# Substitutions in a nanobody against a Bradyrhizobium protein

The target is an AMP-binding enzyme C-terminal domain-containing protein from Bradyrhizobium.

Target sequence: MKGSIRRRGENVSSWEVEQVLLKHQAIAACAIYPLPSELGEDEVAAAVQLEPGQALDPVEIISHCEGKMAYFAIPRFVRIVTEMQLTENGKIRKVALREAGKTPDTWDRDAVGYKLRP

Starting nanobody, numbered sequentially rather than by an antibody scheme: QVQLVESGGGLVQAGGSLRLSCAASRRLSSISVMAWFRQAPGKEREFVAKINLLMDVETYGDSVKGRFTISRDKGKNTVYLQMDSLKPEDTAVYYCAARLRRGLLTSSSLPWYWGQGTQVTVSS

Predicted starting complex, target first:
């Protein structure tokens, strides 16, 4: 079953964004989840676990998404995580990610002034 | 906790094709990712392709995109690597790898289980 995130009036399929992310060979696992902005509106957040020995920063993750999905689906928030809980069906357990909220290790595309390309 | 047996390697001329098979000792439903890596003499192991069995996502190394295809046969617990337009640079031992389904992904749960390897030699 797909997850859906409502971002500023647009529906974002978390599953479709996760599919795009997993096409990157350095990504071992990922989860797309809603995270409220400072204004209380949901934004798209990504938690990404890298393959051992791989390096990938949040800008590279965003760049990988550009041109592969609608601009409003591209994550604003990115966390590079060292562990990720799974359900018994092998899917990412997103409740913990949502409950943690905007952690100190959450990278914010807007805070660093990154501008998406058309 | 899983044995992987590769087959299908051999000698082929440049431009030719081979299909590698990897039989797993467990049902694919207990495996999260199946992958192929390769290692040429004196070189480090190189990622070739992986298939995420949870999401049905295929991922390829840059050097093989468009030429190689990874696929699975659920009924036989087997994953394949179809290798087309082969080049001498593709000469290597090809290893199948698997990552089991777990309740938690950590650095200790990400290591691969490996097969024994199968030799592919592409002559010019």
């Amino acid at each position: 079953m797909k997850g859906s995130i409502r971002r500023r009036g647009e529906n974002v399929s978390s599953w479709e964004v996760e599919q795009v992310l997993l096409k990157h060979q350095a990504i071992a696992a990922c989860a797309i989840y809603p995270l409220p902005s400072e204004l209380g509106e949901d934004e798209v957040a990504a938690a990404v676990q890298l393959e051992p020995g791989q390096a990938l920063d949040p800008v590279e993750i965003i760049s990988h998404c550009e041109g592969k999905m609608a601009y409003f689906a591209i994550p604003r928030f990115v966390r590079i995580v060292t562990e990720m809980q799974l359900t018994e069906n092998g899917k990412i357990r997103k409740v913990a990610l949502r409950e943690a909220g905007k952690t100190p290790d959450t990278w914010d595309r807007d805070a660093v002034g990154y501008k998406l390309r058309p | 906790q899983v044995q992987l047996v590769e087959s299908g390697g051999g000698l082929v001329q440049a431009g030719g094709s081979l299909r590698l098979s990897c039989a797993a000792s467990r049902r694919l439903s207990s495996i999260s990712v199946m992958a192929w890596f390769r290692q040429a003499p004196g070189k480090e192991r190189e990622f070739v392709a992986k298939i995420n069995l949870l999401m049905d996502v295929e991922t390829y190394g840059d050097s093989v995109k468009g030429r190689f295809t990874i696929s699975r046969d659920k009924g036989k617990n087997t994953v394949y690597l179809q290798m087309d337009s082969l080049k001498p640079e593709d000469t290597a031992v090809y290893y199948c790898a698997a990552r089991l389904r777990r309740g938690l992904l950590t650095s200790s749960s990400l290591p691969w289980y490996w097969g024994q390897g199968t030799q592919v030699t592409v002559s010019s």

All structures and binding effects here come from computation, not measurement.

## The CDR3 and CDR2 loops

Candidate 1 makes two CDR3 substitutions, G to P at position 103 and L to Y at position 104. The thing to know is that they weaken the predicted interaction. The backbone hydrogen bond to target L86 passes from G103 to Y104, and binder L105 loses its bonds to target Q49 and M84. This suggests a loop slipping out of register. The start remains the parent sequence.

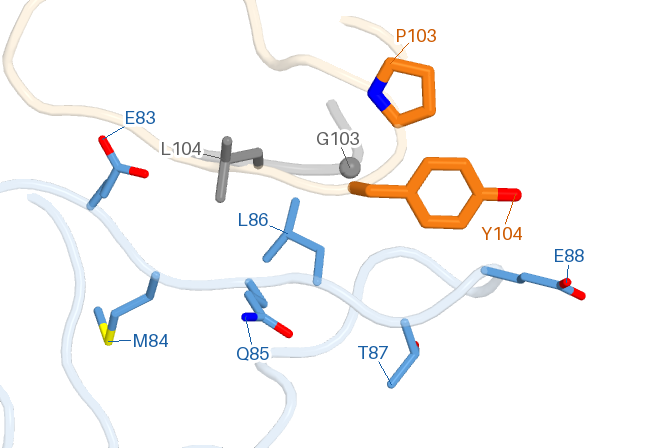
G to P at position 103 and L to Y at position 104 near target E83 to E88, with old side chains gray, new ones orange and the target blue. Throughout, dashed lines are the polar contacts of just the one model drawn; the text follows the consensus of the predictions, so the two can differ.

Candidate 2 combines L to T at position 54 with S to Y at position 107. What this does to predicted binding is reduce it sharply. In the parent sequence, L54 in CDR2 rests against target G90, and S107 in CDR3 grazes target T82. No reliable pose emerges, so lost packing cannot be separated from added bulk.

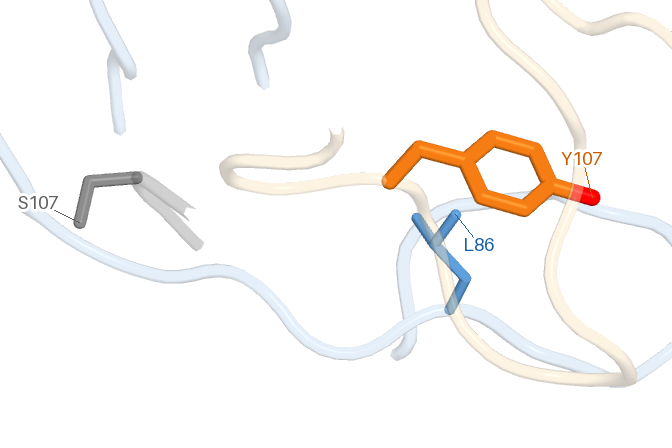
S to Y at position 107, overlaid on the parent pose near target L86.

Candidate 3 introduces L to K at position 104 and P to E at position 111. For predicted binding, the pair is beneficial. L104 lay against target E83 and Q85, whereas K104 forms a salt bridge with E83. Binder L110 also gains target A28, while L105 loses its bond to target Q49. Position 111 has no stable contact before or after, so charge pairing is a plausible but unisolated cause. This becomes the parent sequence.

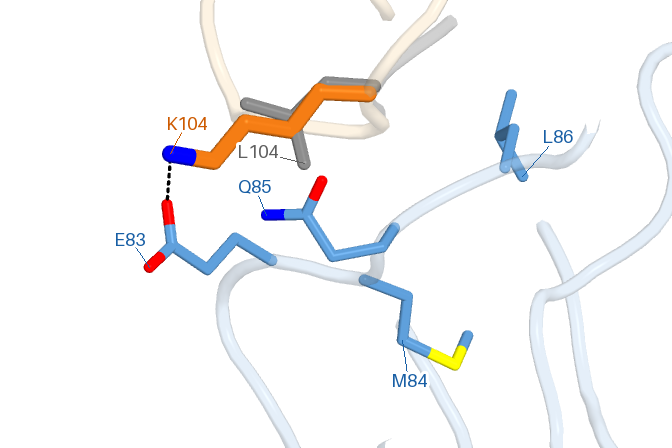
L to K at position 104 beside target E83 and Q85.

## CDR2 and the target surface from Q19 to I27

Candidate 4, K to D at position 50, shows much poorer predicted binding. K50 hydrogen-bonds to the backbone of target Q25 and I27 and pairs with target E51. Aspartate cannot donate those bonds and would face a like charge, which may explain why no dependable pose is found.

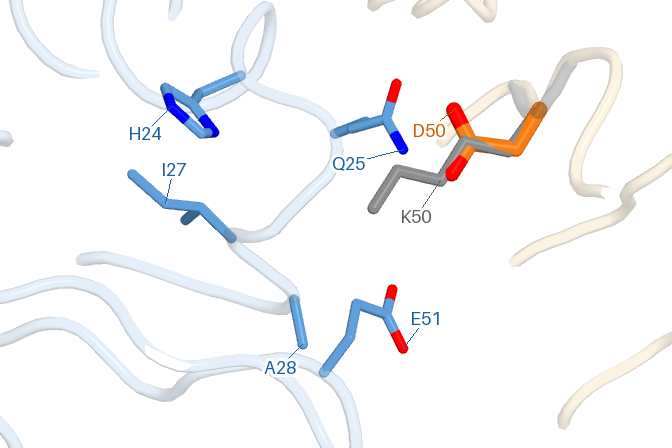
K to D at position 50, overlaid on the parent pose near target Q25, I27 and E51.

Candidate 5 is V to D at position 57. Modelled binding is severely impaired, and the pose is uncertain. V57 nestles against Q19, L22 and K23 on a target helix, where burying a carboxylate is probably costly despite the nearby lysine.

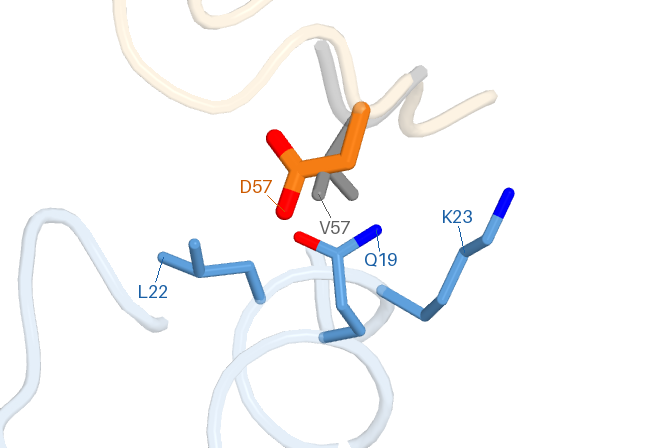
V to D at position 57, overlaid on the parent pose near target Q19, L22 and K23.

## CDR3 around target M84 and L86

Candidate 6 carries D to L at position 56, L to Q at position 105 and L to I at position 110. With these introduced, predicted affinity falls steeply. Binder D56 only brushes target Q19, but L105 sits against target L86, and L110 against target A28, Q49 and P52. Disturbed leucine packing is a possible cause, with no trustworthy pose to confirm it.

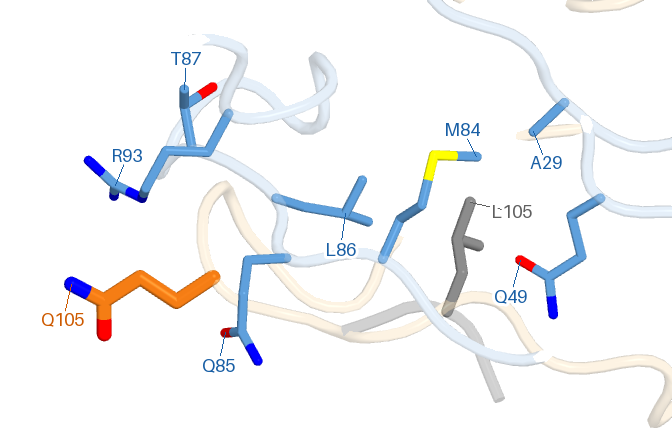
L to Q at position 105, overlaid on the parent pose near target Q49, M84 and L86.

Candidate 7 pairs K to I at position 50 with L to F at position 105. The main point is that they greatly weaken the computed interaction, leaving no settled pose. Isoleucine cannot reproduce the polar contacts of binder K50, which could account for the loss whatever phenylalanine does.

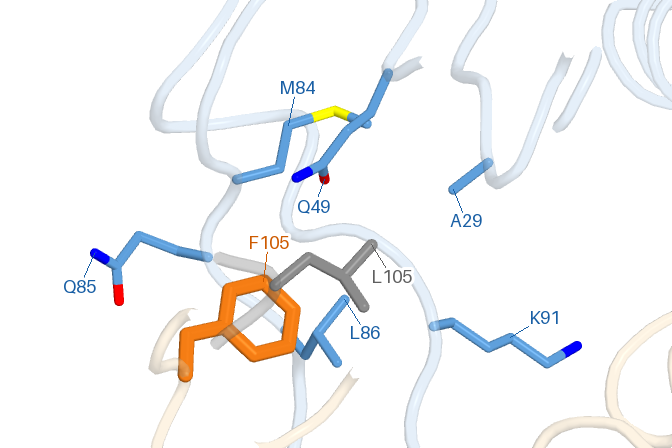
L to F at position 105, overlaid on the parent pose near target M84 and L86.

Candidate 8 is L to Y at position 105. What it does to predicted binding is essentially nothing. The residue's backbone bond moves from target M84 to L86, its packing moves to target E88, and binder K104 loses target E83. The loop apparently accommodates a ring by rearranging. The parent sequence stays.

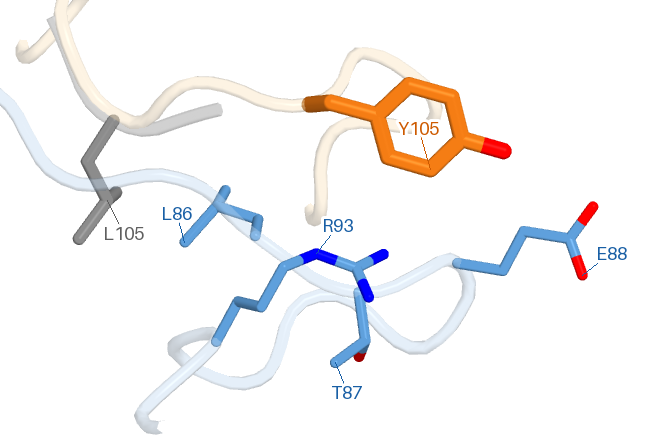
L to Y at position 105 near target L86 and E88, with the parent overlaid on the new pose.

Candidate 9 brings G to I at position 103, L to F at position 105 and L to R at position 110. For modelled binding, the set is strongly detrimental, and placement becomes unreliable. G103 and L105 normally pair with the target backbone at L86 and M84. Added bulk there, or a charge replacing the packing of binder L110, could be responsible.

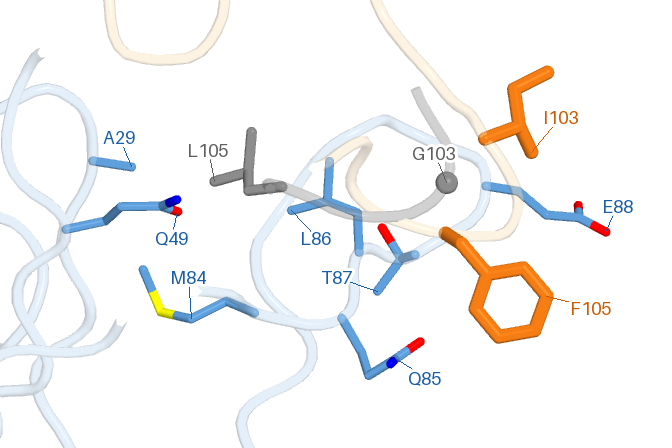
G to I at position 103 and L to F at position 105, overlaid on the parent pose near target M84 to E88.

## The target helix and the loops bearing E51 and E83

Candidate 10, with M to Y at position 55 and K to W at position 104, shows roughly unchanged predicted binding. M55 touches target W15 and L22, while Y55 also reaches target Q19 and K91 and hydrogen-bonds to E18. W104 trades the salt bridge for packing along target E83, M84 and Q85. Gains and losses may cancel, and neither substitution is kept.

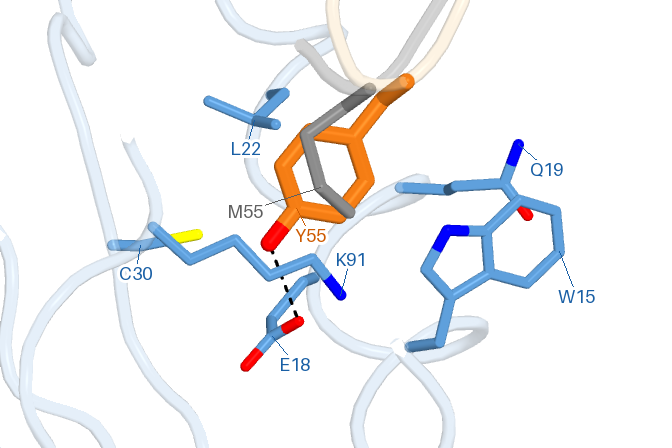
M to Y at position 55 among target W15, E18, Q19 and L22.

Candidate 11 has K to H at position 50, L to N at position 54 and K to W at position 104. Predicted binding is heavily impaired, with no credible pose. Since W104 is tolerated in candidate 10, suspicion falls on CDR2. Histidine, shorter and mostly neutral, probably cannot replace the salt bridge to target E51, and asparagine may lose the packing against target G90.

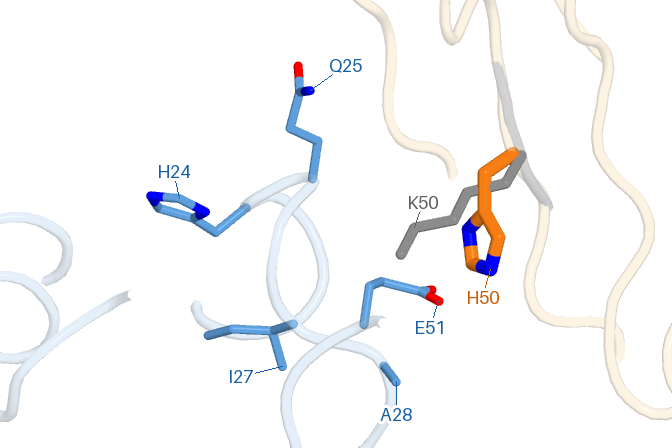
K to H at position 50, overlaid on the parent pose near target Q25, I27 and E51.

Candidate 12 makes T to A at position 59, R to K at position 99 and G to R at position 103. With these in place, computed affinity rises. A59 keeps contact with target K23 but gives up target Q25 and the hydrogen bond to L22, and binder E58 loses its bond to target K23. K99 retains the salt bridge to target E51, and R103 the backbone bond to target L86.

Elsewhere, binder L105 regains its bond to target Q49, while binder K50 and E111 settle against target Q25 and P52, respectively. The nanobody may seat better overall, though no single substitution can be credited. This becomes the parent sequence.

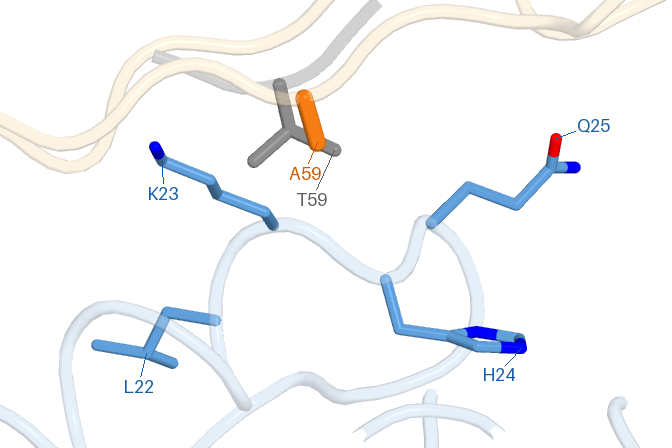
T to A at position 59 beside target L22, K23 and Q25.

Candidate 13 combines R to W at position 103, L to E at position 105 and L to T at position 110. What matters is that they greatly weaken the predicted interaction, and the pose is unresolved. Both leucines turn polar, plausibly spoiling their packing around target M84, L86 and P52.

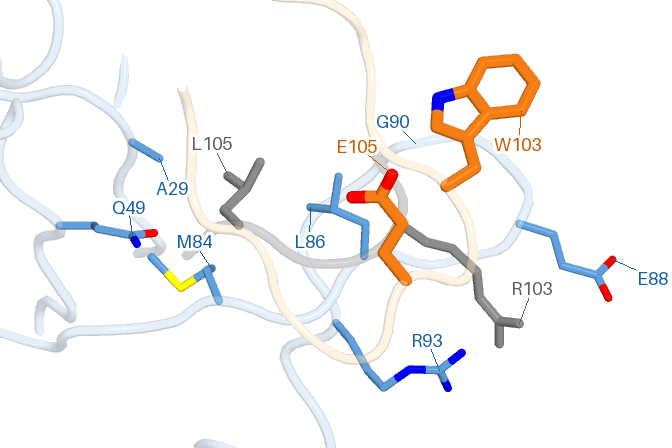
R to W at position 103 and L to E at position 105, overlaid on the parent pose near target M84, L86 and E88.

Candidate 14 is M to R at position 55. Its effect on predicted binding is to improve it. Arginine preserves methionine's packing against target W15 and L22, and adds a salt bridge to target E18 and hydrogen bonds to Q19 and the W15 backbone. Its long stem and charged tip seem to suit this partly nonpolar, partly acidic helix. This becomes the parent sequence.

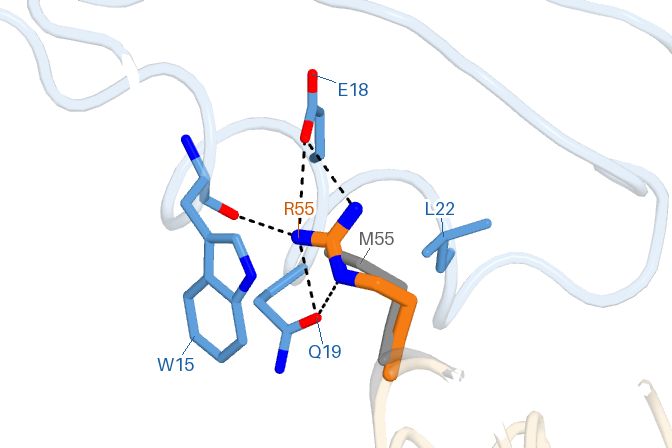
M to R at position 55 among target W15, E18, Q19 and L22.

Candidate 15 carries R to L at position 103 and K to H at position 104. For expected binding, the pair is about neutral. L103 keeps the backbone bond to target L86, and H104 hydrogen-bonds to target E83 and Q85, perhaps offsetting the lost salt bridge. Neither is carried forward.

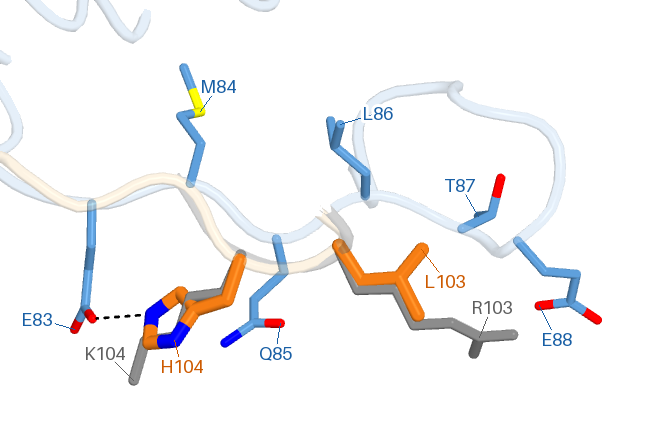
R to L at position 103 and K to H at position 104 near target E83, Q85 and L86.

Candidate 16, K to S at position 50, shows far poorer predicted binding and no reliable pose. Serine is uncharged and probably too short to link target Q25, I27 and E51. Repulsion alone is therefore unlikely to explain the aspartate result.

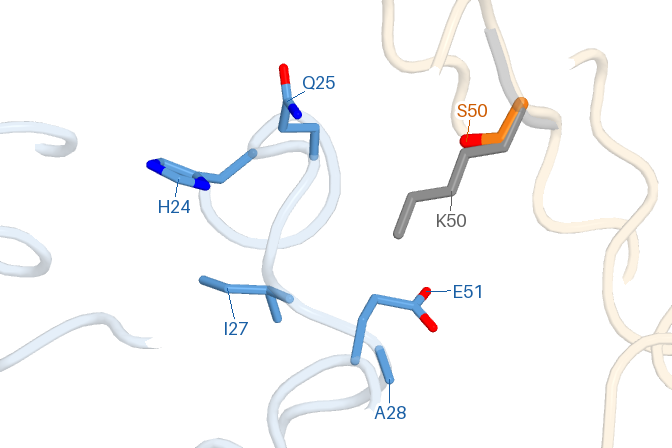
K to S at position 50, overlaid on the parent pose near target Q25, I27 and E51.

Candidate 17 pairs R to S at position 55 with A to W at position 59. Modelled binding is badly impaired, and the placement is doubtful. Serine likely forfeits arginine's network on the helix, while tryptophan may crowd target K23.

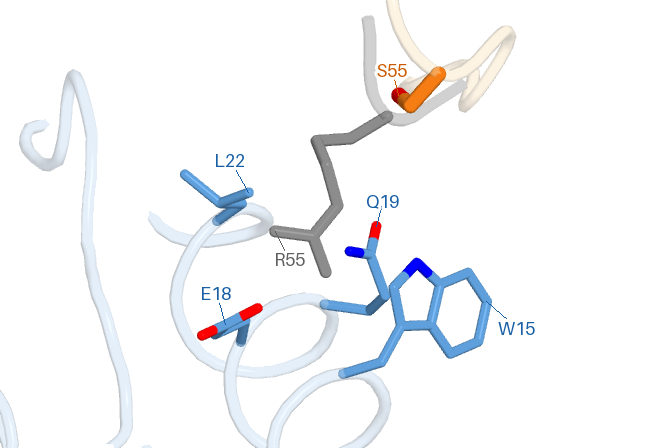
R to S at position 55 near target W15, E18, Q19 and L22.

## The whole interface

The best design is candidate 14, predicted to bind far better than the start, with a confidently modelled interface. Its new residues are R55, A59, K99, R103, K104 and E111.

Final sequence: QVQLVESGGGLVQAGGSLRLSCAASRRLSSISVMAWFRQAPGKEREFVAKINLLRDVEAYGDSVKGRFTISRDKGKNTVYLQMDSLKPEDTAVYYCAAKLRRRKLTSSSLEWYWGQGTQVTVSS

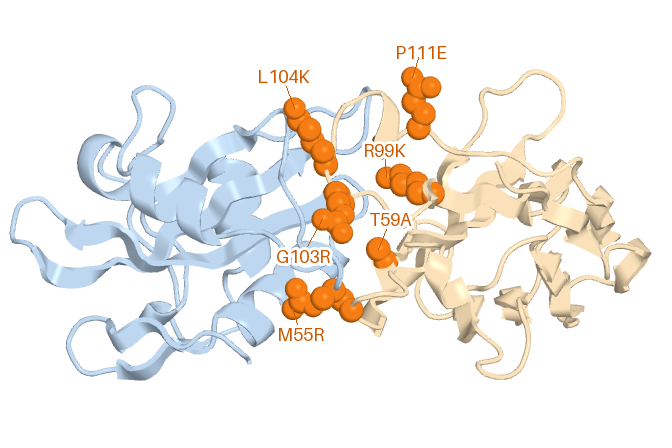
The final complex, with the target pale blue, the binder pale orange and substituted side chains as orange spheres.

In CDR2, the predictions favor lysine at position 50 for target Q25, I27 and E51, and arginine at 55 for the helix around target E18. They also favor a nonpolar residue at 57 and, tentatively, a small one at 59. Framework F47 adds packing against target Q25.

In CDR3, they favor a positive charge at 99 facing target E51, and a cation or hydrogen-bond donor at 104 facing target E83. Position 103 binds through its backbone and accepts several side chains. Leucines at 105 and 110 supply packing, although tyrosine is tolerated at 105.

The predictions argue most clearly against replacing binder K50 or putting aspartate at 57. Proline at 103, glutamine or glutamate at 105, and changes at 54 or 110 also look risky, but that evidence comes only from combined substitutions.